The target, a UPF0302 domain-containing protein from Staphylococcus: MFEETLDYAKKSFIEYLLFRYPFKSRISVWILNYLKSDRDFLNHIHFVDQIVPGHPTLEMSISHSSQHAIRYTDNNVTLIDSNAIFNTILQNDCHVDIKIHFPNSKYRDQRLDHLLLYQLLNAHHDKGYLHDVYDIEISQSVKRYLIHYLKSQIDLTLMMNEKQQFQYFSKLLNTIQFKEYE

The starting design, a 72-residue minibinder: MKKRRPLNEEEQFIVSIKGMSIDLFVEGLEYFKKNLSKKRFKKTLRKILKEAESLGPDHEEKAYWAKKFLKE

Modelled complex:
Amino acid sequence: MFEETLDYAKKSFIEYLLFRYPFKSRISVWILNYLKSDRDFLNHIHFVDQIVPGHPTLEMSISHSSQHAIRYTDNNVTLIDSNAIFNTILQNDCHVDIKIHFPNSKYRDQRLDHLLLYQLLNAHHDKGYLHDVYDIEISQSVKRYLIHYLKSQIDLTLMMNEKQQFQYFSKLLNTIQFKEYE
Amino acid sequence: MKKRRPLNEEEQFIVSIKGMSIDLFVEGLEYFKKNLSKKRFKKTLRKILKEAESLGPDHEEKAYWAKKFLKE
């Protein structure tokens, strides 16, 4: 199911975004091209569907979205100036979340949903990201694979006495199973 | 941690070249041609050419276009 490394998956997704969608701001395009060029940069980014309060977040808008073209938020500091944002990204060695604003807020990009799921399973076991599960669209065959995989991961976390990871994967499993009943 | 001076718009473009398609790269050259003075544009083009040449043969079309704009 997830045969590529996560940083390669992020690079491939950025290439897809740049091919598939026009962005409102040239700086968004330049930042994305910068980020995909280096594995270390790719390892420091995390795509989100829902902004997680308290996380440094770079927001980028597709053309015709009503949102700001580009915006960066860290703690209570908000930047909308393109030069300030790019220079902040260049100087920041901390993880940053990336939120893409599509013109239609109900629109789901399936390549993005696949990447969001991959990140949820394989990177940053942070409960704040779990809100994305509620809106991710998955097929029944993918859902069955995920249930099997998560049960195996939960067993492993019990064997390794990894309480935080156990709680994370248990919450993720419960959320996925609940969606099945709807 | 090393403190870096802020990059201007031309320098931001230059650090982004490696990831760009040729179409996006040429669009950037046209943008700078319209928005920079003739003197500053030529200076920027020489830096862009140097960067494109340093990226190796996979980027030779970028170097070709930078040279083409320099001759205009």

The site is a mostly helical surface formed largely by two stretches of the target. One runs from R26 to S37 and includes the aromatics W30 and Y34, and the other supplies N83, F86, N87, L90 and Q91. The binder's first helix touches both, its N-terminal loop lies along the second, and its second helix meets the first. All structures and binding outcomes here are computed, not measured. Each mutant is built on the best design so far, which I'll call the template.

S16→Y is predicted to weaken binding severely. In the binder's first helix, S16 rests against the target's W30 and hydrogen-bonds to its backbone. The tyrosine mutant has no reliable bound pose, and my guess is that a spot so close to the target's main chain has no room for a ring.

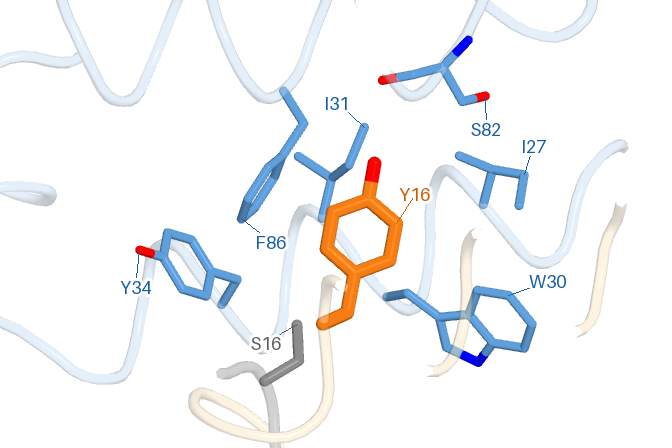
S16→Y near the target's W30, Y34 and F86, with the old side chain gray, the new one orange and target residues blue. The close-ups each come from a single predicted structure, whose polar contacts are dashed; the description keeps to bonds found in a majority of the models.

Flag on G19→F: large predicted affinity loss. G19, at the end of the first helix, makes a backbone hydrogen bond to the target's K36. With phenylalanine there is no convincing complex, perhaps because that close approach depends on having no side chain.

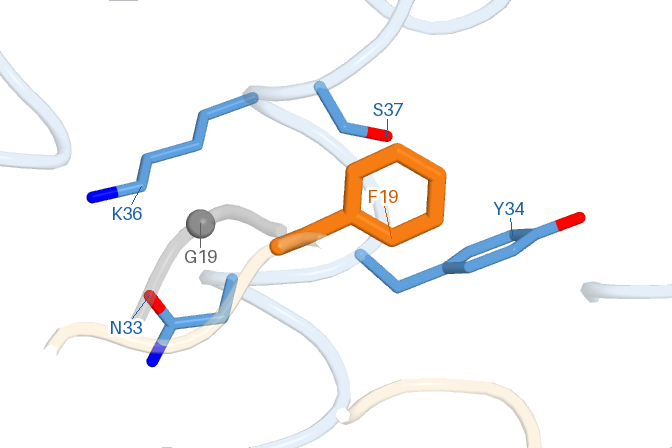
G19→F beside the target's N33, Y34, K36 and S37.

If I had to sum up the prediction for V15→S plus S16→R, it'd be much worse. The template's V15 sits against the target's Y34 and F86. Serine offers those rings less hydrophobic surface, while arginine probably crowds position 16. The mutant can't be placed with confidence, and either mutation could be responsible.

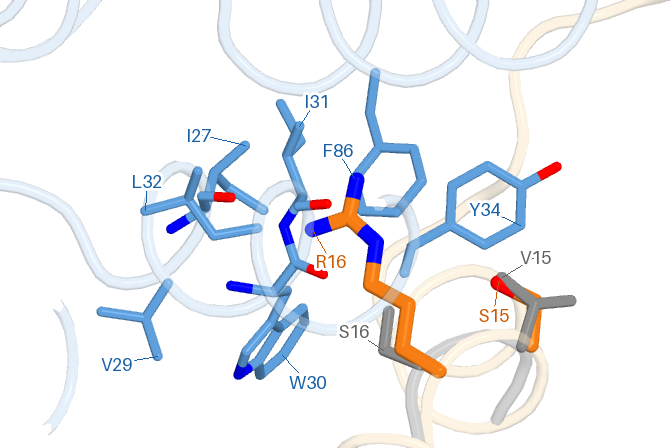
V15→S and S16→R laid onto the template's pose, near the target's W30, Y34 and F86.

E9→G weakens modelled binding. Early in the first helix, E9 forms a salt bridge with the target's R26 and leans on W30. Glycine can do neither and tends to loosen helices, which may be why the pose becomes uncertain.

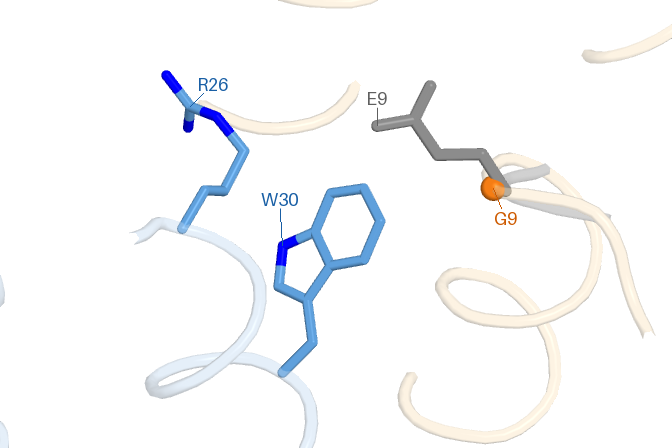
E9→G with the target's R26 and W30.

Flag on R4→E with S16→K: a steep drop in expected affinity. The loop residue R4 bonds to the target's Q91 through its backbone, which glutamate could in principle also do. I'd sooner suspect the long lysine replacing serine, but there is no trustworthy pose and the mutations aren't separated.

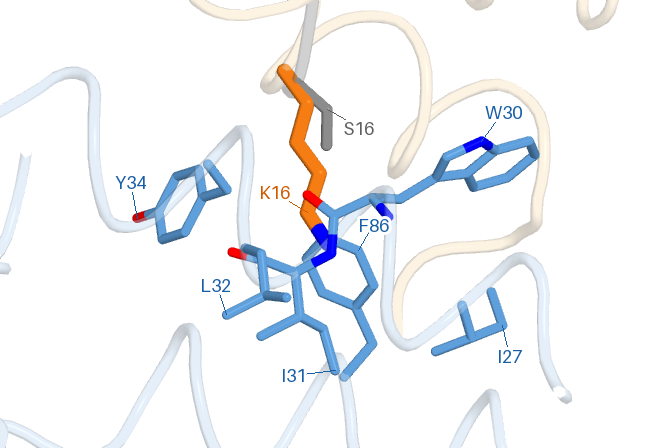
S16→K laid onto the template's pose, near the target's W30, Y34 and F86.

In a word, the prediction for R4→K with P6→N is better. In the binder's loop, P6 only grazes the target's N87, whereas N6 settles against it and hydrogen-bonds to Q91. K4, meanwhile, loses the backbone bond to Q91 and hardly reaches it. Asparagine looks like the useful change, since amides pair well with amides, though this mutant alone can't show that. Both mutations enter the template.

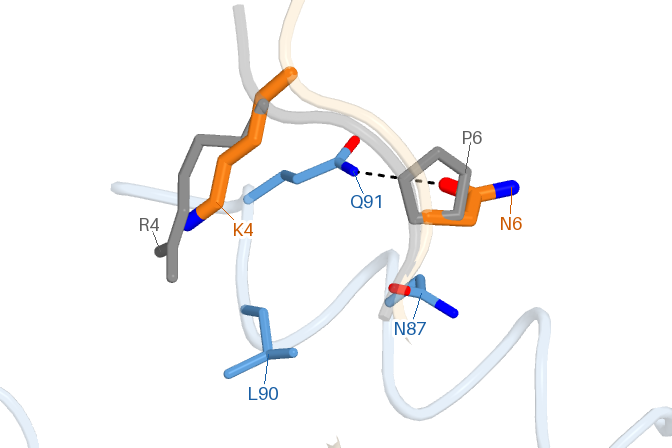
R4→K and P6→N by the target's N87, L90 and Q91.

E72→Q has essentially no effect on predicted binding. The binder's last residue makes no lasting contact with the target in either form, so its charge seems to matter little. The template keeps E72.

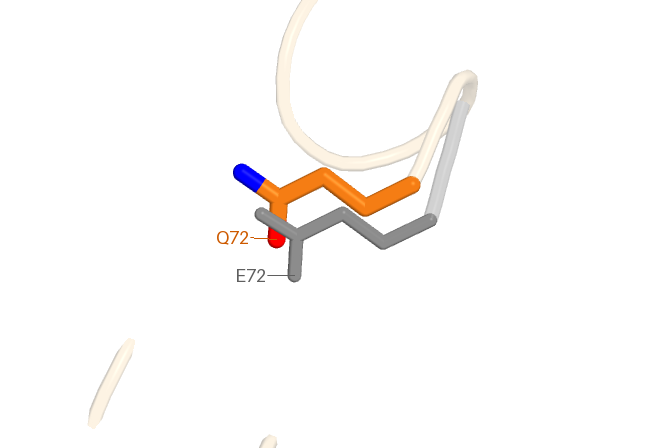
E72→Q, with no target residue close enough to draw.

Flag on Q12→M plus F13→M: predicted affinity loss. In the first helix, Q12 hydrogen-bonds to the target's N83 and touches F86, while F13 lies against W30. M12 gives up the bond but touches all three, and M13 still reaches W30. The cost may come from methionine's flexibility at either position or from the missing ring at 13, and the contacts don't settle which.

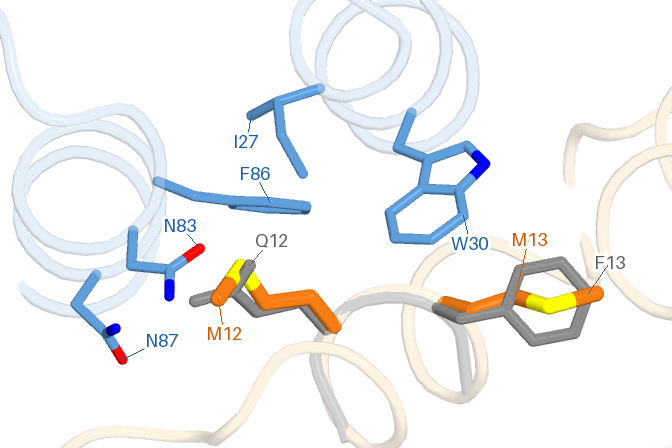
Q12→M and F13→M among the target's W30, N83 and F86.

My summary of the prediction for V15→L is far worse. Leucine is hydrophobic too and only one carbon larger, yet valine's fit against the target's Y34 and F86 gives way to an uncertain pose. That suggests shape matters here as much as greasiness.

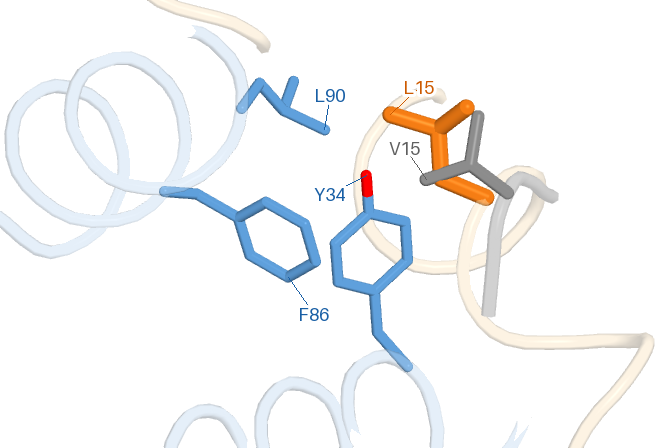
V15→L with the target's Y34, F86 and L90.

N6→A is computed to weaken binding. Alanine loses the hydrogen bond to the target's Q91 and only brushes N87. Because K4 stays put, this isolates position 6 and supports the idea that the amide itself helps, beyond any benefit of removing proline.

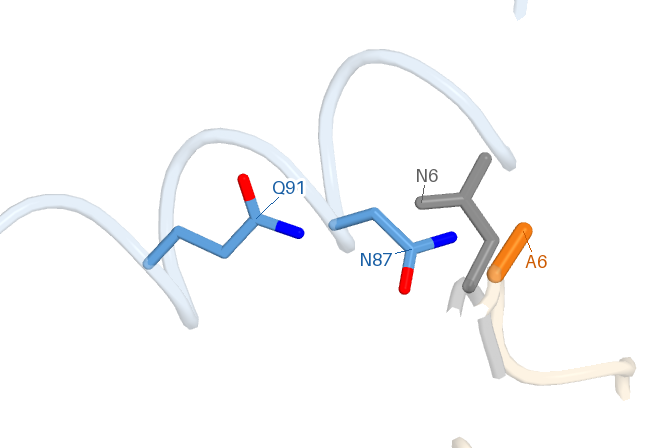
N6→A next to the target's N87 and Q91.

Flag on G19→K: major loss of modelled affinity. Where glycine bonds through its backbone to the target's K36, lysine yields no dependable pose. Repulsion from K36 could contribute, but neutral phenylalanine also fares badly, so bulk is the simpler explanation.

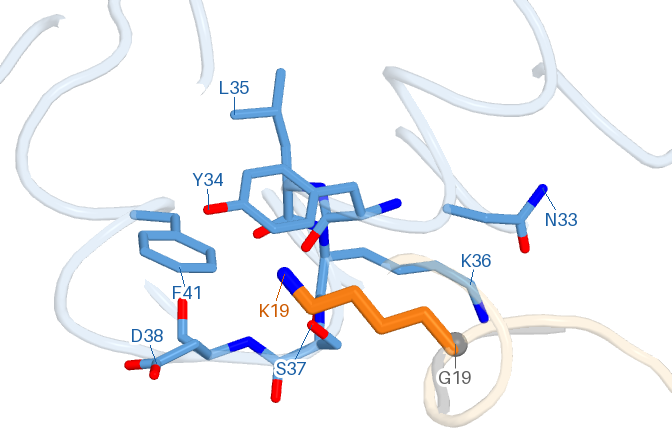
G19→K laid onto the template's pose, near the target's N33, K36 and S37.

Summed up, M20→L with Y31→H is predicted to be much worse. M20, in the loop between the binder's first two helices, covers the target's W30 and N33, and Y31 in the second helix lies against R26. Both replacements have less reach, but without a credible pose I can't assign the loss to either.

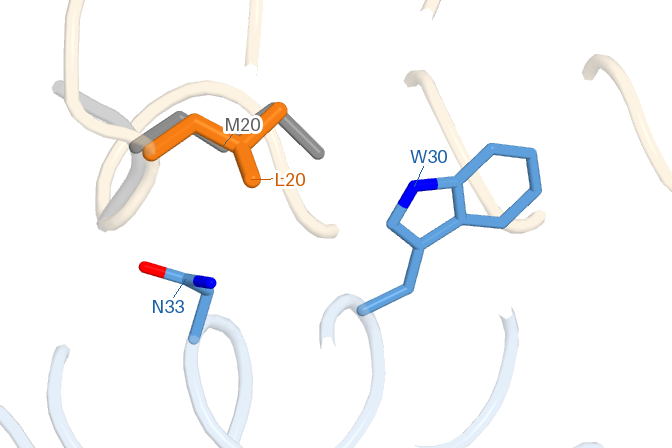
M20→L beside the target's W30 and N33.

L24→D is predicted to improve binding greatly. In the second helix, L24 simply touches the target's V29. Aspartate keeps that contact and adds a hydrogen bond to the target's N33. A short acceptor apparently suits this partly polar patch better than plain hydrocarbon does. D24 joins the template.

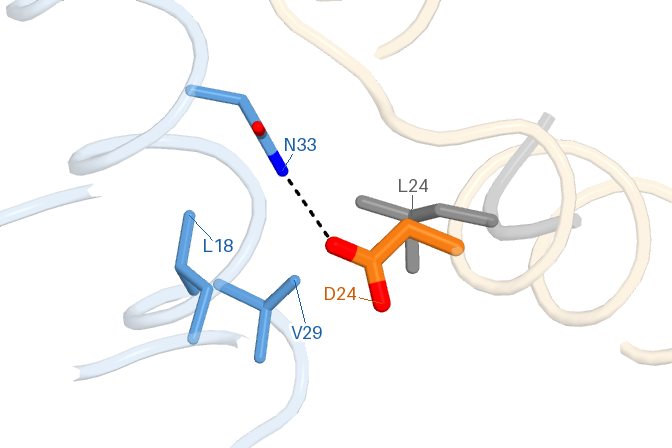
L24→D with the target's L18, V29 and N33.

Flag on L7→D plus Y31→L: large computed affinity loss. The binder's L7 rests on the target's L90 and makes a backbone hydrogen bond to N87. D7 holds no stable contact, and neighboring N6 loses its grip on N87 and Q91 too. L31 still touches the target's R26 and W30, as Y31 does in the current template. A charge facing L90 probably peels the loop away, though the lost tyrosine may also count.

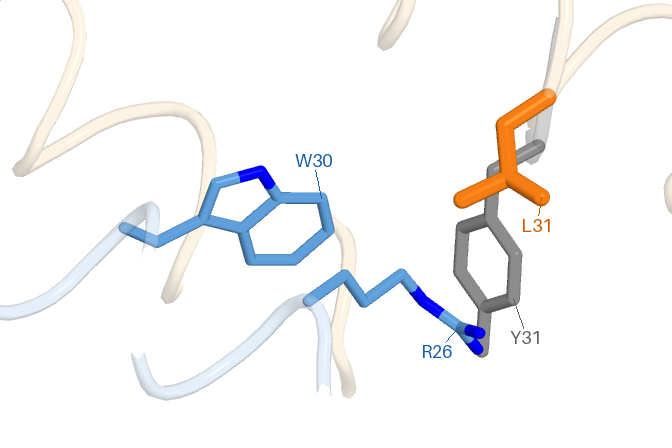
Y31→L against the target's R26 and W30.

The short version for S16→P with F32→A is a far worse prediction. Proline has no hydroxyl to bond with the backbone of the target's W30 and may kink the first helix. In the second helix, alanine removes a ring that lies against that same tryptophan. No believable complex emerges, and either mutation could explain it.

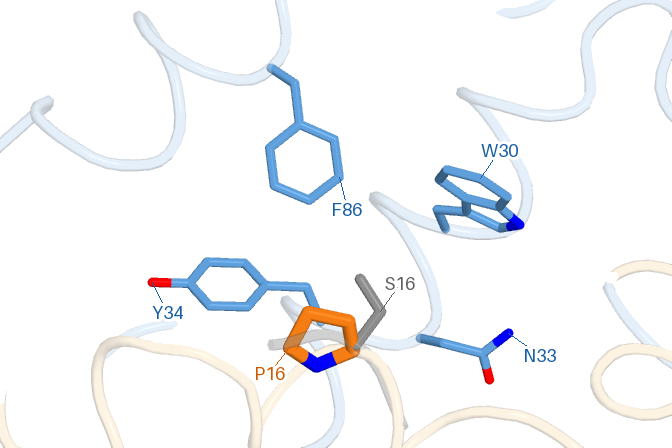
S16→P laid onto the template's pose, near the target's W30, N33, Y34 and F86.

E9→D with Y31→D sharply weakens predicted binding. In this template E9 just touches the target's W30, and Y31 touches both R26 and W30. Each aspartate forms a salt bridge with R26, but neither contacts W30. I infer that the ion pairs don't repay uncovering the tryptophan, though I can't split the cost between the mutations.

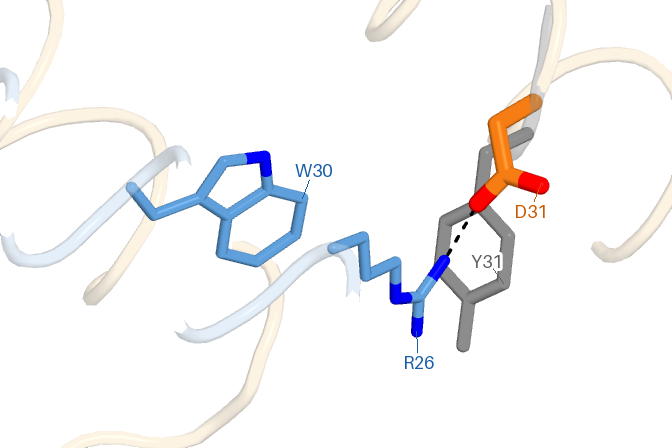
Y31→D with the target's R26 and W30.

Flag on Q12→L plus D23→G: predicted affinity gain. By now the template's Q12 touches only the target's F86, so there is no bond to N83 left to lose. L12 sits against both, and the binder's V15 picks up a contact with the target's L90. Position 23, in the second helix, makes no lasting target contact either way. Better hydrophobic packing is a plausible reason, though glycine could be acting indirectly. The template takes both mutations.

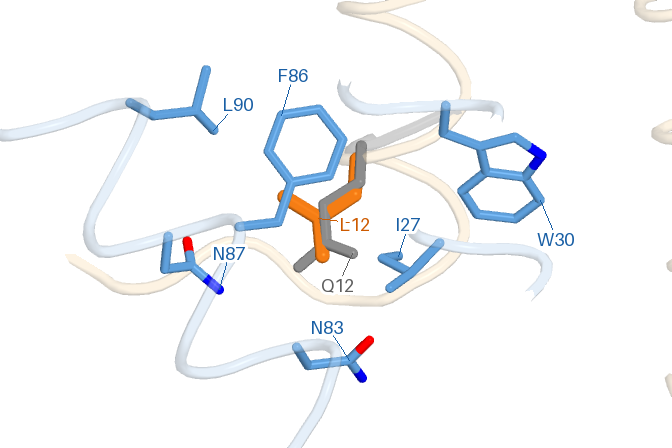
Q12→L among the target's W30, N83, F86 and L90.

The best design overall carries R4→K, P6→N, Q12→L, D23→G and L24→D, and is predicted to bind far better than the start, with a confidently modelled interface: MKKKRNLNEEELFIVSIKGMSIGDFVEGLEYFKKNLSKKRFKKTLRKILKEAESLGPDHEEKAYWAKKFLKE

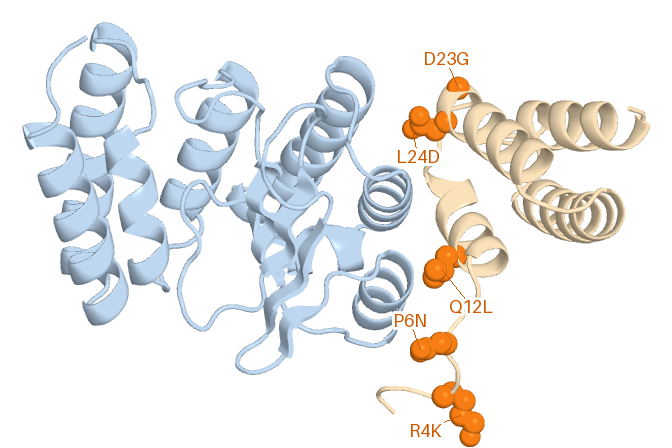
The whole final complex, with the target pale blue, the binder pale orange and the side chains that differ from the start as orange spheres.

What the predictions favor is a binder that surrounds the target's W30, here with E9, F13, S16, M20, Y31 and F32. They favor a small serine at binder position 16 and glycine at 19, with hydrophobic L7, L12 and V15 facing the patch formed by the target's Y34, F86 and L90. Short hydrogen-bonding side chains do well at two spots: asparagine at 6 for the target's Q91 and, most clearly, aspartate at 24 for its N33. The evidence for positions 7, 12, 13, 20, 31 and 32 is softer, since they change only in double mutants. On these predictions, I'd avoid bulk at 16 or 19, proline at 16, leucine at 15, an acid at 7, and giving up contact with W30 to gain a salt bridge with R26.